The target is an EF-hand domain-containing protein from Rhodobacterales, possibly a single domain of it.

Target sequence: MSYTEADIRIEALKELDASPTGTLTTAELITLLEARLSPTGQDAEILDDRSDTYFSQKVRNLVSHKDQSTSLQTRGLAIYNGDNESWTITDKGRAEVAALT

Starting nanobody (VHH), numbered sequentially along the chain: QVQLQESGGGLVQPGGSLRLSCAASGSTSSIHLMGWYRQVPGKERELVATIRVNGSTNFADSARGRFTISRGNAKNTVYLQMNNLKPEDTAVYYCWSISLGRPITKTWGQGTQVTVSS

The two are predicted to dock like this:
Amino acid sequence: MSYTEADIRIEALKELDASPTGTLTTAELITLLEARLSPTGQDAEILDDRSDTYFSQKVRNLVSHKDQSTSLQTRGLAIYNGDNESWTITDKGRAEVAALT
Amino acid sequence: QVQLQESGGGLVQPGGSLRLSCAASGSTSSIHLMGWYRQVPGKERELVATIRVNGSTNFADSARGRFTISRGNAKNTVYLQMNNLKPEDTAVYYCWSISLGRPITKTWGQGTQVTVSS
């Protein structure tokens, strides 16, 4: 099953909410999402010589697209910190996750 | 370093139940996610269920409603309760974990055979 960037935004927000600190690096998000979502098909294919898959690139795109109107940051759901390449969930983000139950 | 040991596999009749256990040892304080995959010979491993450190769970469609996953009181043991077992559930079941230490590590158990046959 292939995941859209919108799917990845929702699932990443769930991981942030579930983490002990509310903060996860991009690398941690990739590892946790790959493990929980078990991507297959094109999402599992390597984009270049073992550095990324299509799936991991979609997780990295949350950062590349952080200024778009649909992003976690523009919607106020999470804040990206470039110094340590991490996302931190906000109170609004936690409310969004709670609404998905 | 984390080490995982599975137990509880075996032979069971269709409609029966089994409870798999996975005991984690070593550097367990950084474990964030644990779960189960299964593998039928000739096919890739497939996710069955996961449980996060906060207790939240996730299930593959094939397991939802029949299987439950839980964490023991000491939090280092994870259980997969499998009910209403079917022949298609026959596989090697692997426990698995992710630790958020530095580096991020994935650990697999050695597997336990589950066979559902009359």
């Amino acid at each position: 099953m292939s995941y859209t960037e919108a799917d990845i935004r929702i699932e990443a927000l769930k991981e942030l909410d579930a983490s002990p600190t509310g903060t996860l690096t991009t690398a941690e998000l990739i590892t946790l999402l790959e493990a929980r979502l078990s991507p297959t098909g094109q999402d599992a294919e390597i984009l270049d010589d073992r550095s990324d898959t299509y799936f991991s690139q979609k997780v990295r795109n949350l950062v590349s697209h952080k200024d778009q109107s649909t992003s976690l940051q523009t919607r106020g759901l999470a804040i990206y910190n470039g110094d340590n390449e991490s996302w931190t969930i906000t109170d609004k983000g936690r409310a969004e996750v709670a609404a998905l139950t | 370093q984390v080490q995982l040991q599975e137990s509880g596999g075996g032979l069971v009749q269709p409609g029966g139940s089994l409870r798999l256990s996975c005991a984690a040892s070593g550097s367990t304080s950084s474990i964030h996610l644990m779960g189960w995959y299964r593998q039928v010979p000739g096919k890739e491993r497939e996710l069955v269920a996961t449980i996060r450190v906060n207790g939240s769970t996730n299930f593959a469609d094939s397991a939802r409603g029949r299987f439950t996953i839980s964490r023991g009181n000491a939090k280092n043991t994870v259980y997969l309760q499998m009910n209403n077992l079917k022949p298609e559930d026959t596989a090697v079941y692997y426990c698995w974990s992710i630790s958020l230490g530095r580096p991020i590590t994935k650990t697999w158990g050695q597997g336990t055979q589950v066979t559902v046959s009359s």

Every structure and binding outcome here comes from computational prediction, not from measurement.

Trial 1 makes H32K in the binder's CDR1, where His32 rests against target Ser19 and Leu32. Flag on H32K: possible affinity loss predicted. The variant cannot be placed reliably on the target, so no new contacts can be read. A flexible, charged lysine may fit beside Leu32 less well than a compact ring. The starting design remains the incumbent, the best design so far.

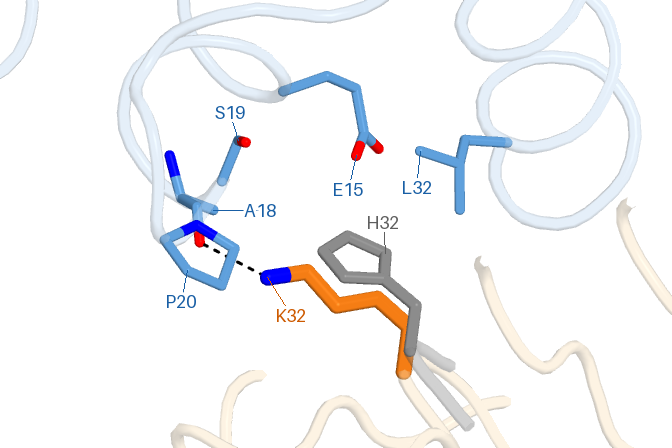
H32K, with the old side chain in gray, the new one in orange, and target Glu15, Ala18, Ser19, Pro20 and Leu32 in blue. In every panel, a dashed line is a polar contact in that particular model; the text goes by what most predictions agree on, which may be fewer bonds.

Trial 2 tries H32M, replacing the same histidine next to target Ser19 and Leu32. Adding H32M to the binder should make predicted binding weaker. Again no dependable pose emerges, and the substitution is dropped. Since methionine is neutral, charge alone cannot explain both results; the site may prefer histidine's flat shape or its hydrogen bonding.

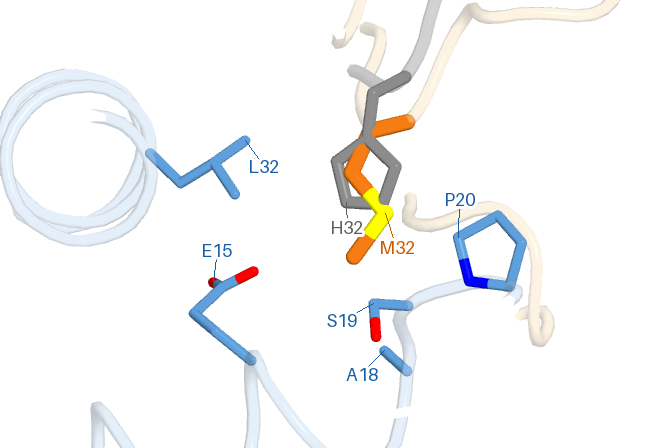
H32M beside target Glu15, Ala18, Ser19, Pro20 and Leu32.

Trial 3 pairs L100M with I104P in CDR3. Binder Leu100 touches target Glu28 and Leu32, and Ile104 lies along Ala27, Glu28 and Thr31 of the same helix. What the pair does to modelled binding is weaken it. The pose becomes uncertain. Changing both residues may unsettle the loop, but neither can be singled out, and the incumbent stays.

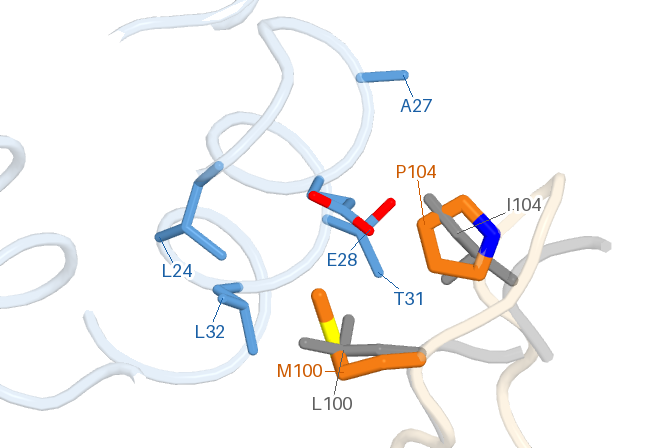
I104P and L100M with target Leu24, Ala27, Glu28, Thr31 and Leu32.

Trial 4 combines L33F in CDR1 with K106L in CDR3. Binder Leu33 contacts target Leu32, while Lys106 only grazes Thr31. Flag on L33F with K106L: possible affinity loss predicted. No trustworthy complex forms. The phenyl ring might crowd the target helix, or the lost lysine might matter on this acidic target. Neither substitution is kept.

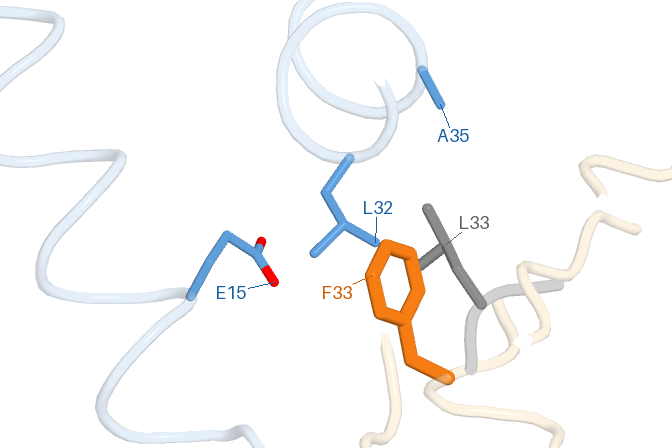
L33F near target Glu15, Leu32 and Ala35.

Trial 5 makes N58D in CDR2 and L100M in CDR3. Binder Asn58 leans on target Arg36, and Leu100 on Glu28 and Leu32. Adding the pair should make predicted binding tighter. Asp58 forms salt bridges with target Lys14 and Arg36, while Met100 keeps the Leu32 contact. Binder His32 gains a hydrogen bond to Glu15 and moves from Ser19 to Ala18, Leu33 shifts from Leu32 to Arg36, and Tyr37 loses its bond to the Ala35 backbone. Charge pairing is a plausible cause, though the two substitutions are not separated. Both enter the new incumbent.

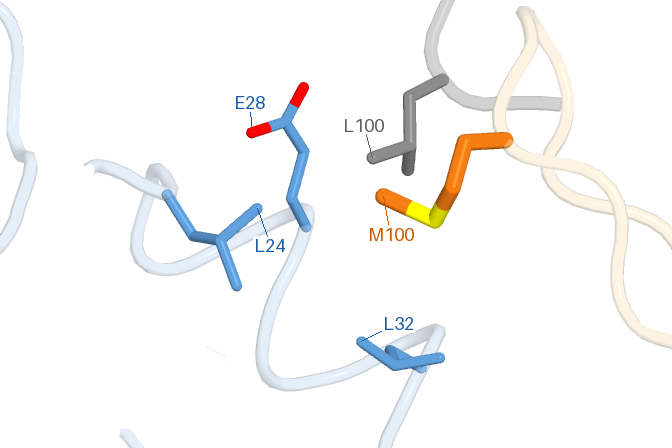
L100M with target Leu24, Glu28 and Leu32.

Trial 6 makes R102S in CDR3, where binder Arg102 has no lasting contact with the target. What R102S does to predicted binding is leave it about as is. Ser102 also stays clear, and binder Leu33 loses touch with target Arg36. The position probably faces solvent, where size and charge matter little. The incumbent keeps Arg102.

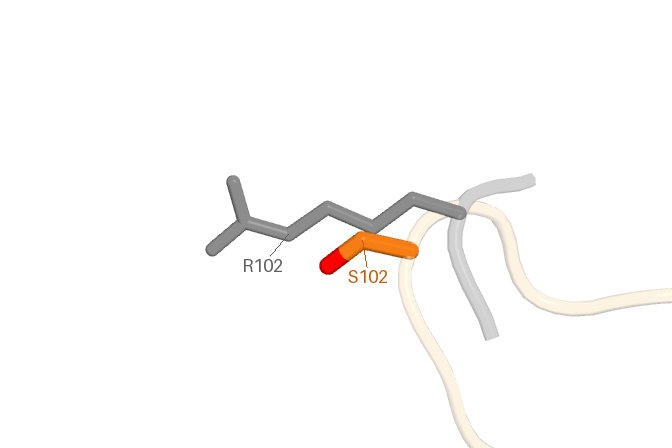
R102S, with no target residue near enough to draw.

Trial 7 joins L33F to N54D in CDR2. Binder Leu33 now lies against target Arg36, and Asn54 against Ala18. Flag on L33F with N54D: possible large affinity loss predicted. The binder has no reliable placement, and the pair is discarded. Phe33 has now appeared in two weaker variants, which hints at crowding, but Asp54 could also be repelled by nearby target Asp17.

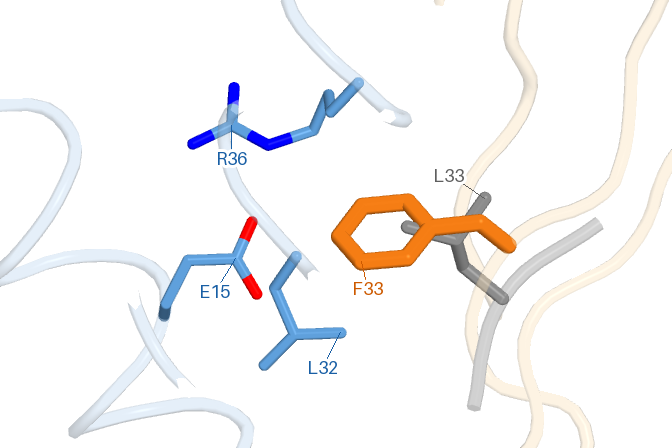
L33F near target Glu15, Leu32 and Arg36.

Trial 8 makes R52L in CDR2 and I98V in CDR3. Binder Arg52 touches target Lys14, Glu15 and Ala18 and forms a salt bridge with Glu15, but sits close to the like charge of Arg36. Ile98 contacts Leu32, Ala35 and Arg36. Adding these substitutions should make modelled binding tighter. Leu52 nestles against Lys14, Ala18 and Arg36, while Val98 only brushes Leu32 and Ala35. Binder Thr50 reaches Arg36 and Val53 reaches Ala18, as Tyr37 and Lys106 lose hydrogen bonds to the target backbone. Relief of repulsion may outweigh the lost salt bridge, although Val98 could contribute. Both are carried forward.

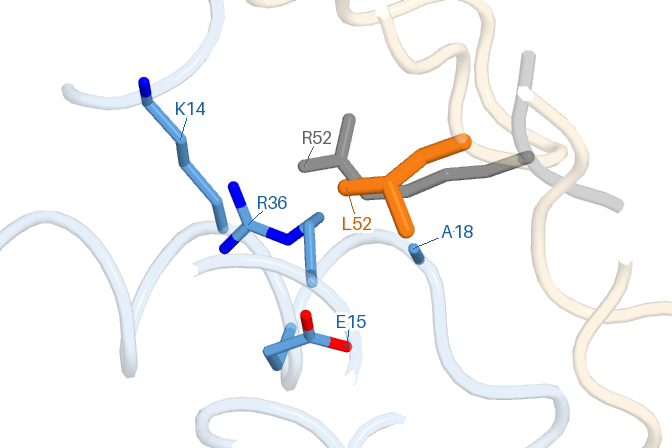
R52L among target Lys14, Glu15, Ala18 and Arg36.

Trial 9 tests I104P alone, with binder Ile104 lying across target Glu28, Thr31 and Leu32. What I104P does to predicted binding is weaken it. Pro104 retains only Thr31, even though binder Met100 picks up Glu28 and Lys106 picks up Ala35. In this pose the short ring apparently covers less of the helix than isoleucine. The incumbent is unchanged.

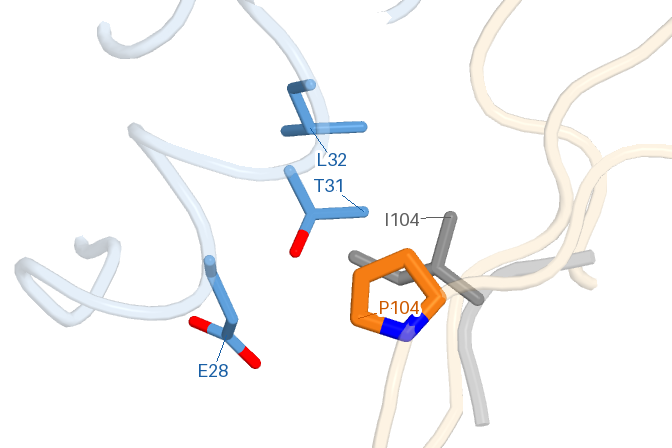
I104P against target Glu28, Thr31 and Leu32.

Trial 10 makes V98E, where binder Val98 lightly contacts target Leu32 and Ala35. Flag on V98E: possible large affinity loss predicted. No credible pose is found. Glutamate would probably bury a charge against a nonpolar patch, shedding water without gaining a partner. Val98 stays.

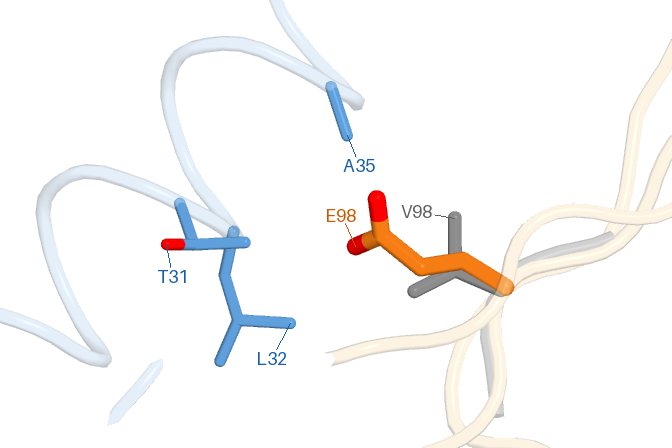
V98E, overlaid on the earlier design's pose, with target Thr31, Leu32 and Ala35.

Trial 11 makes W96L at the base of CDR3, where binder Trp96 presses on target Ala35. Adding W96L should make predicted binding tighter. Leu96 hardly reaches Ala35, but framework Tyr37 regains its hydrogen bond to that residue's backbone, and Tyr37 and Leu47 both meet target Ser38. In CDR2, Leu52 and Val53 ease away from Ala18, and Asn54 loses a hydrogen bond to Asp17. Removing the bulky indole seems to let the framework settle nearer the helix end. This becomes the incumbent.

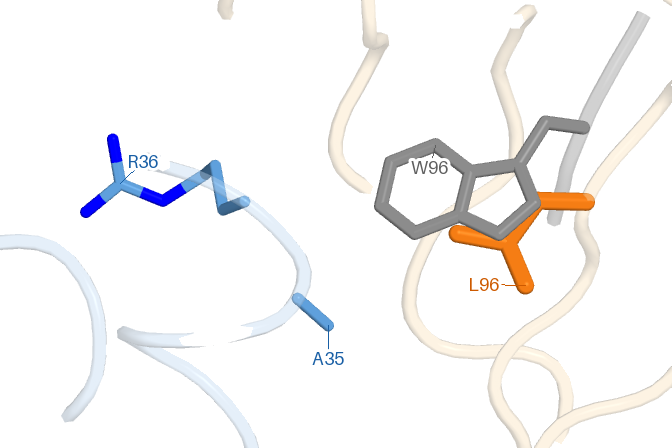
W96L beside target Ala35 and Arg36.

Trial 12 reverses an earlier substitution with L52R; binder Leu52 currently rests on target Arg36. What L52R does to modelled binding is weaken it. Arg52 recovers the Glu15 salt bridge and touches Ala18 and Arg36, but again brings two positive charges together. Binder His32 loses its hydrogen bond to Glu15, and Leu33 loses Arg36. Small gains at Asp58, Val98 and Met100 do not compensate. This isolates a preference for leucine over arginine, probably because arginine repels Arg36 and competes with His32 for Glu15. Leu52 is retained.

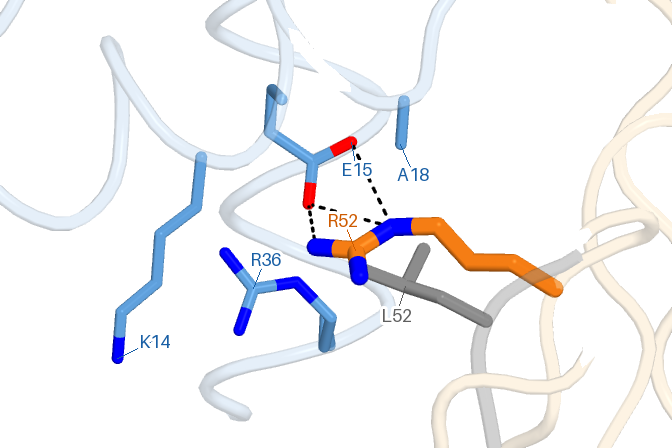
L52R among target Lys14, Glu15, Ala18 and Arg36.

Trial 13 returns to I104P, with binder Ile104 still touching target Glu28, Thr31 and Leu32. Flag on I104P: possible affinity gain predicted. Pro104 now spans Ala27, Glu28 and Thr31. Binder His32 adds Ser19 and Leu24, and Leu33 regains Leu32, while Met100 leaves Pro20. Only W96L distinguishes this background from that of trial 9, so the smaller residue at 96 may allow a seating in which the rigid proline fits the helix. Pro104 joins the incumbent.

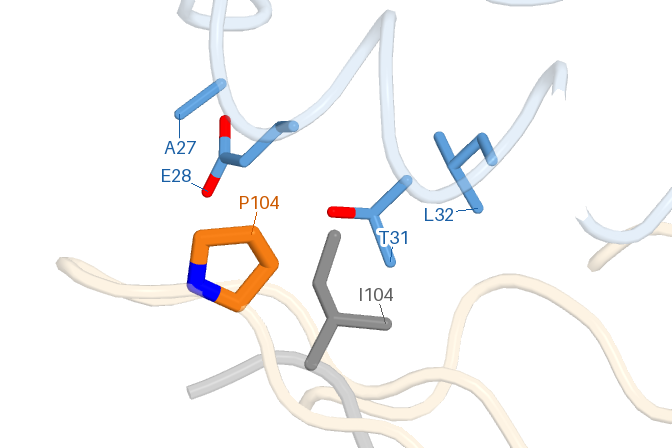
I104P against target Ala27, Glu28, Thr31 and Leu32.

Trial 14 combines V53T in CDR2 with G101M in CDR3. Binder Val53 skims target Ala18 and Pro20, and the Gly101 backbone hydrogen-bonds to Glu28. Adding the pair should make predicted binding much weaker. The complex can no longer be modelled with confidence. A side chain at 101 could distort a turn that needs glycine, or the threonine hydroxyl could sit poorly by nonpolar neighbors; the trial cannot tell which. Both are dropped.

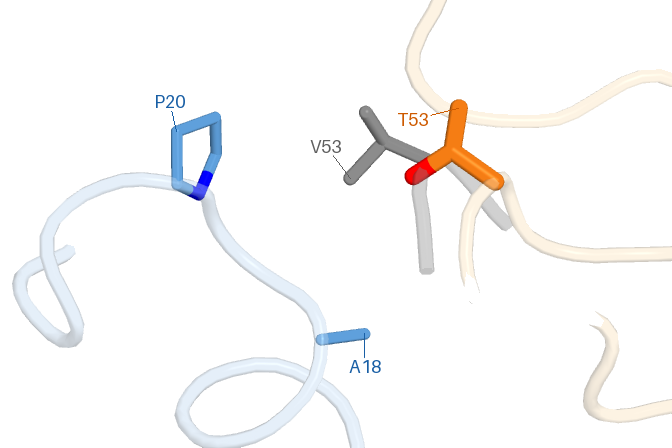
V53T near target Ala18 and Pro20.

Trial 15 makes N54Y, where binder Asn54 contacts target Ala18. What N54Y does to predicted binding is weaken it sharply. No stable placement results. Tyrosine may be too large for this spot at the helix end, and since similarly sized aspartate also appeared in a much weaker pair, the neutral amide may matter too. Asn54 stays.

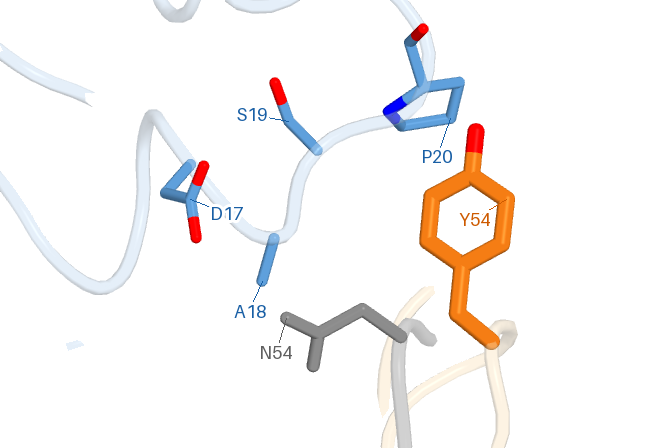
N54Y beside target Asp17, Ala18, Ser19 and Pro20.

Trial 16 makes L52A and D58E in CDR2. Binder Leu52 touches target Glu15, Ala18 and Arg36, and Asp58 forms a salt bridge with Arg36. Flag on L52A with D58E: predicted affinity is about unchanged. Ala52 falls short of the target. Glu58 keeps the salt bridge and lies along Arg36, but approaches the like charge of Glu11. Binder Lys106 gains a salt bridge with Glu34, while His32 trades Glu15, Ala18 and Leu24 for Pro20. Gains and losses may cancel, or avoiding arginine at 52 may matter more than leucine's packing. The incumbent stands.

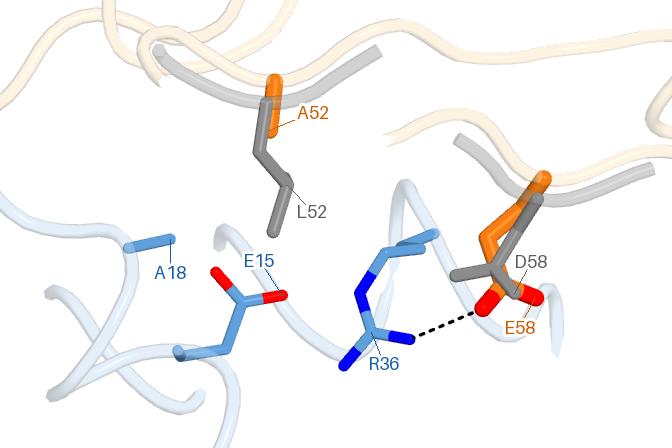
L52A and D58E with target Glu15, Ala18 and Arg36.

Trial 17 makes R102L, where binder Arg102 now hydrogen-bonds to the backbone of target Asn84. Adding R102L should make predicted binding little different. Leu102 finds no consistent partner. As with serine, the result suggests a tolerant, exposed position whose hydrogen bond is worth little. Arg102 is kept.

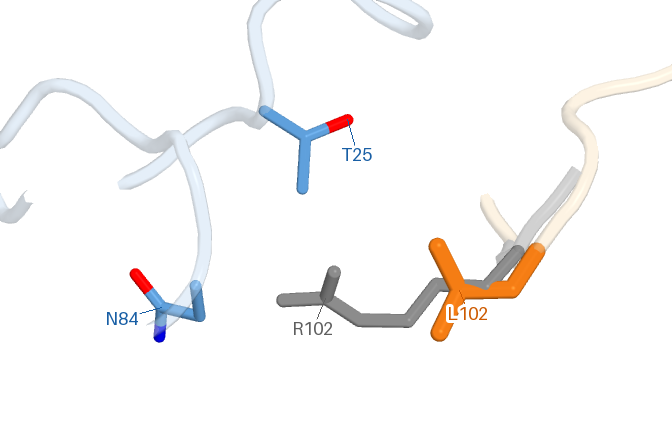
R102L near target Thr25 and Asn84.

The best design overall is the one from trial 13, carrying R52L, N58D, W96L, I98V, L100M and I104P. It has a confidently modelled interface and is predicted to bind far better than the start.

Final sequence: QVQLQESGGGLVQPGGSLRLSCAASGSTSSIHLMGWYRQVPGKERELVATILVNGSTDFADSARGRFTISRGNAKNTVYLQMNNLKPEDTAVYYCLSVSMGRPPTKTWGQGTQVTVSS

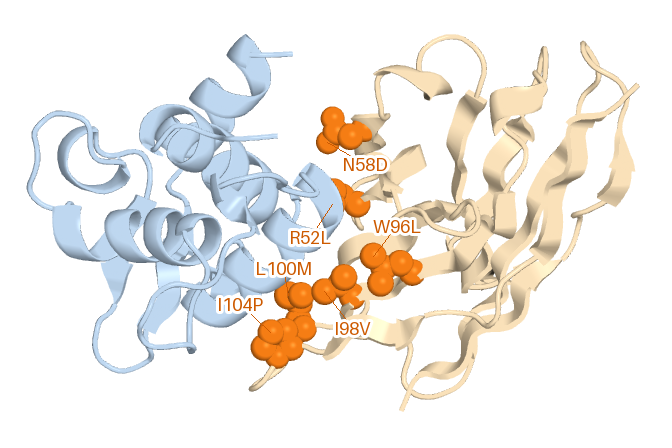
The whole final complex, with the target in pale blue, the binder in pale orange, and side chains that differ from the start as orange spheres.

The predictions favor a binder that covers the target helix from Ala27 to Ala35 with modest nonpolar side chains, here Leu33, Val98, Met100 and Pro104, while the Gly101 backbone bonds to target Glu28. Proline at 104 helps only once binder position 96 is trimmed to leucine, which also appears to let framework Tyr37 and Leu47 reach the target's Ala35 backbone and Ser38, respectively.

Around target Arg36, the predictions favor an acidic residue at binder position 58 and an uncharged one at 52. Near target Glu15 and Ala18, they favor keeping binder His32 and Asn54. Position 102 is tolerant.

They disfavor lysine or methionine at binder position 32, arginine at 52, tyrosine at 54, tryptophan at 96 and glutamate at 98. Phe33, Thr53, Asp54, Met101 and Leu106 are also suspect, though each was tested only alongside another substitution.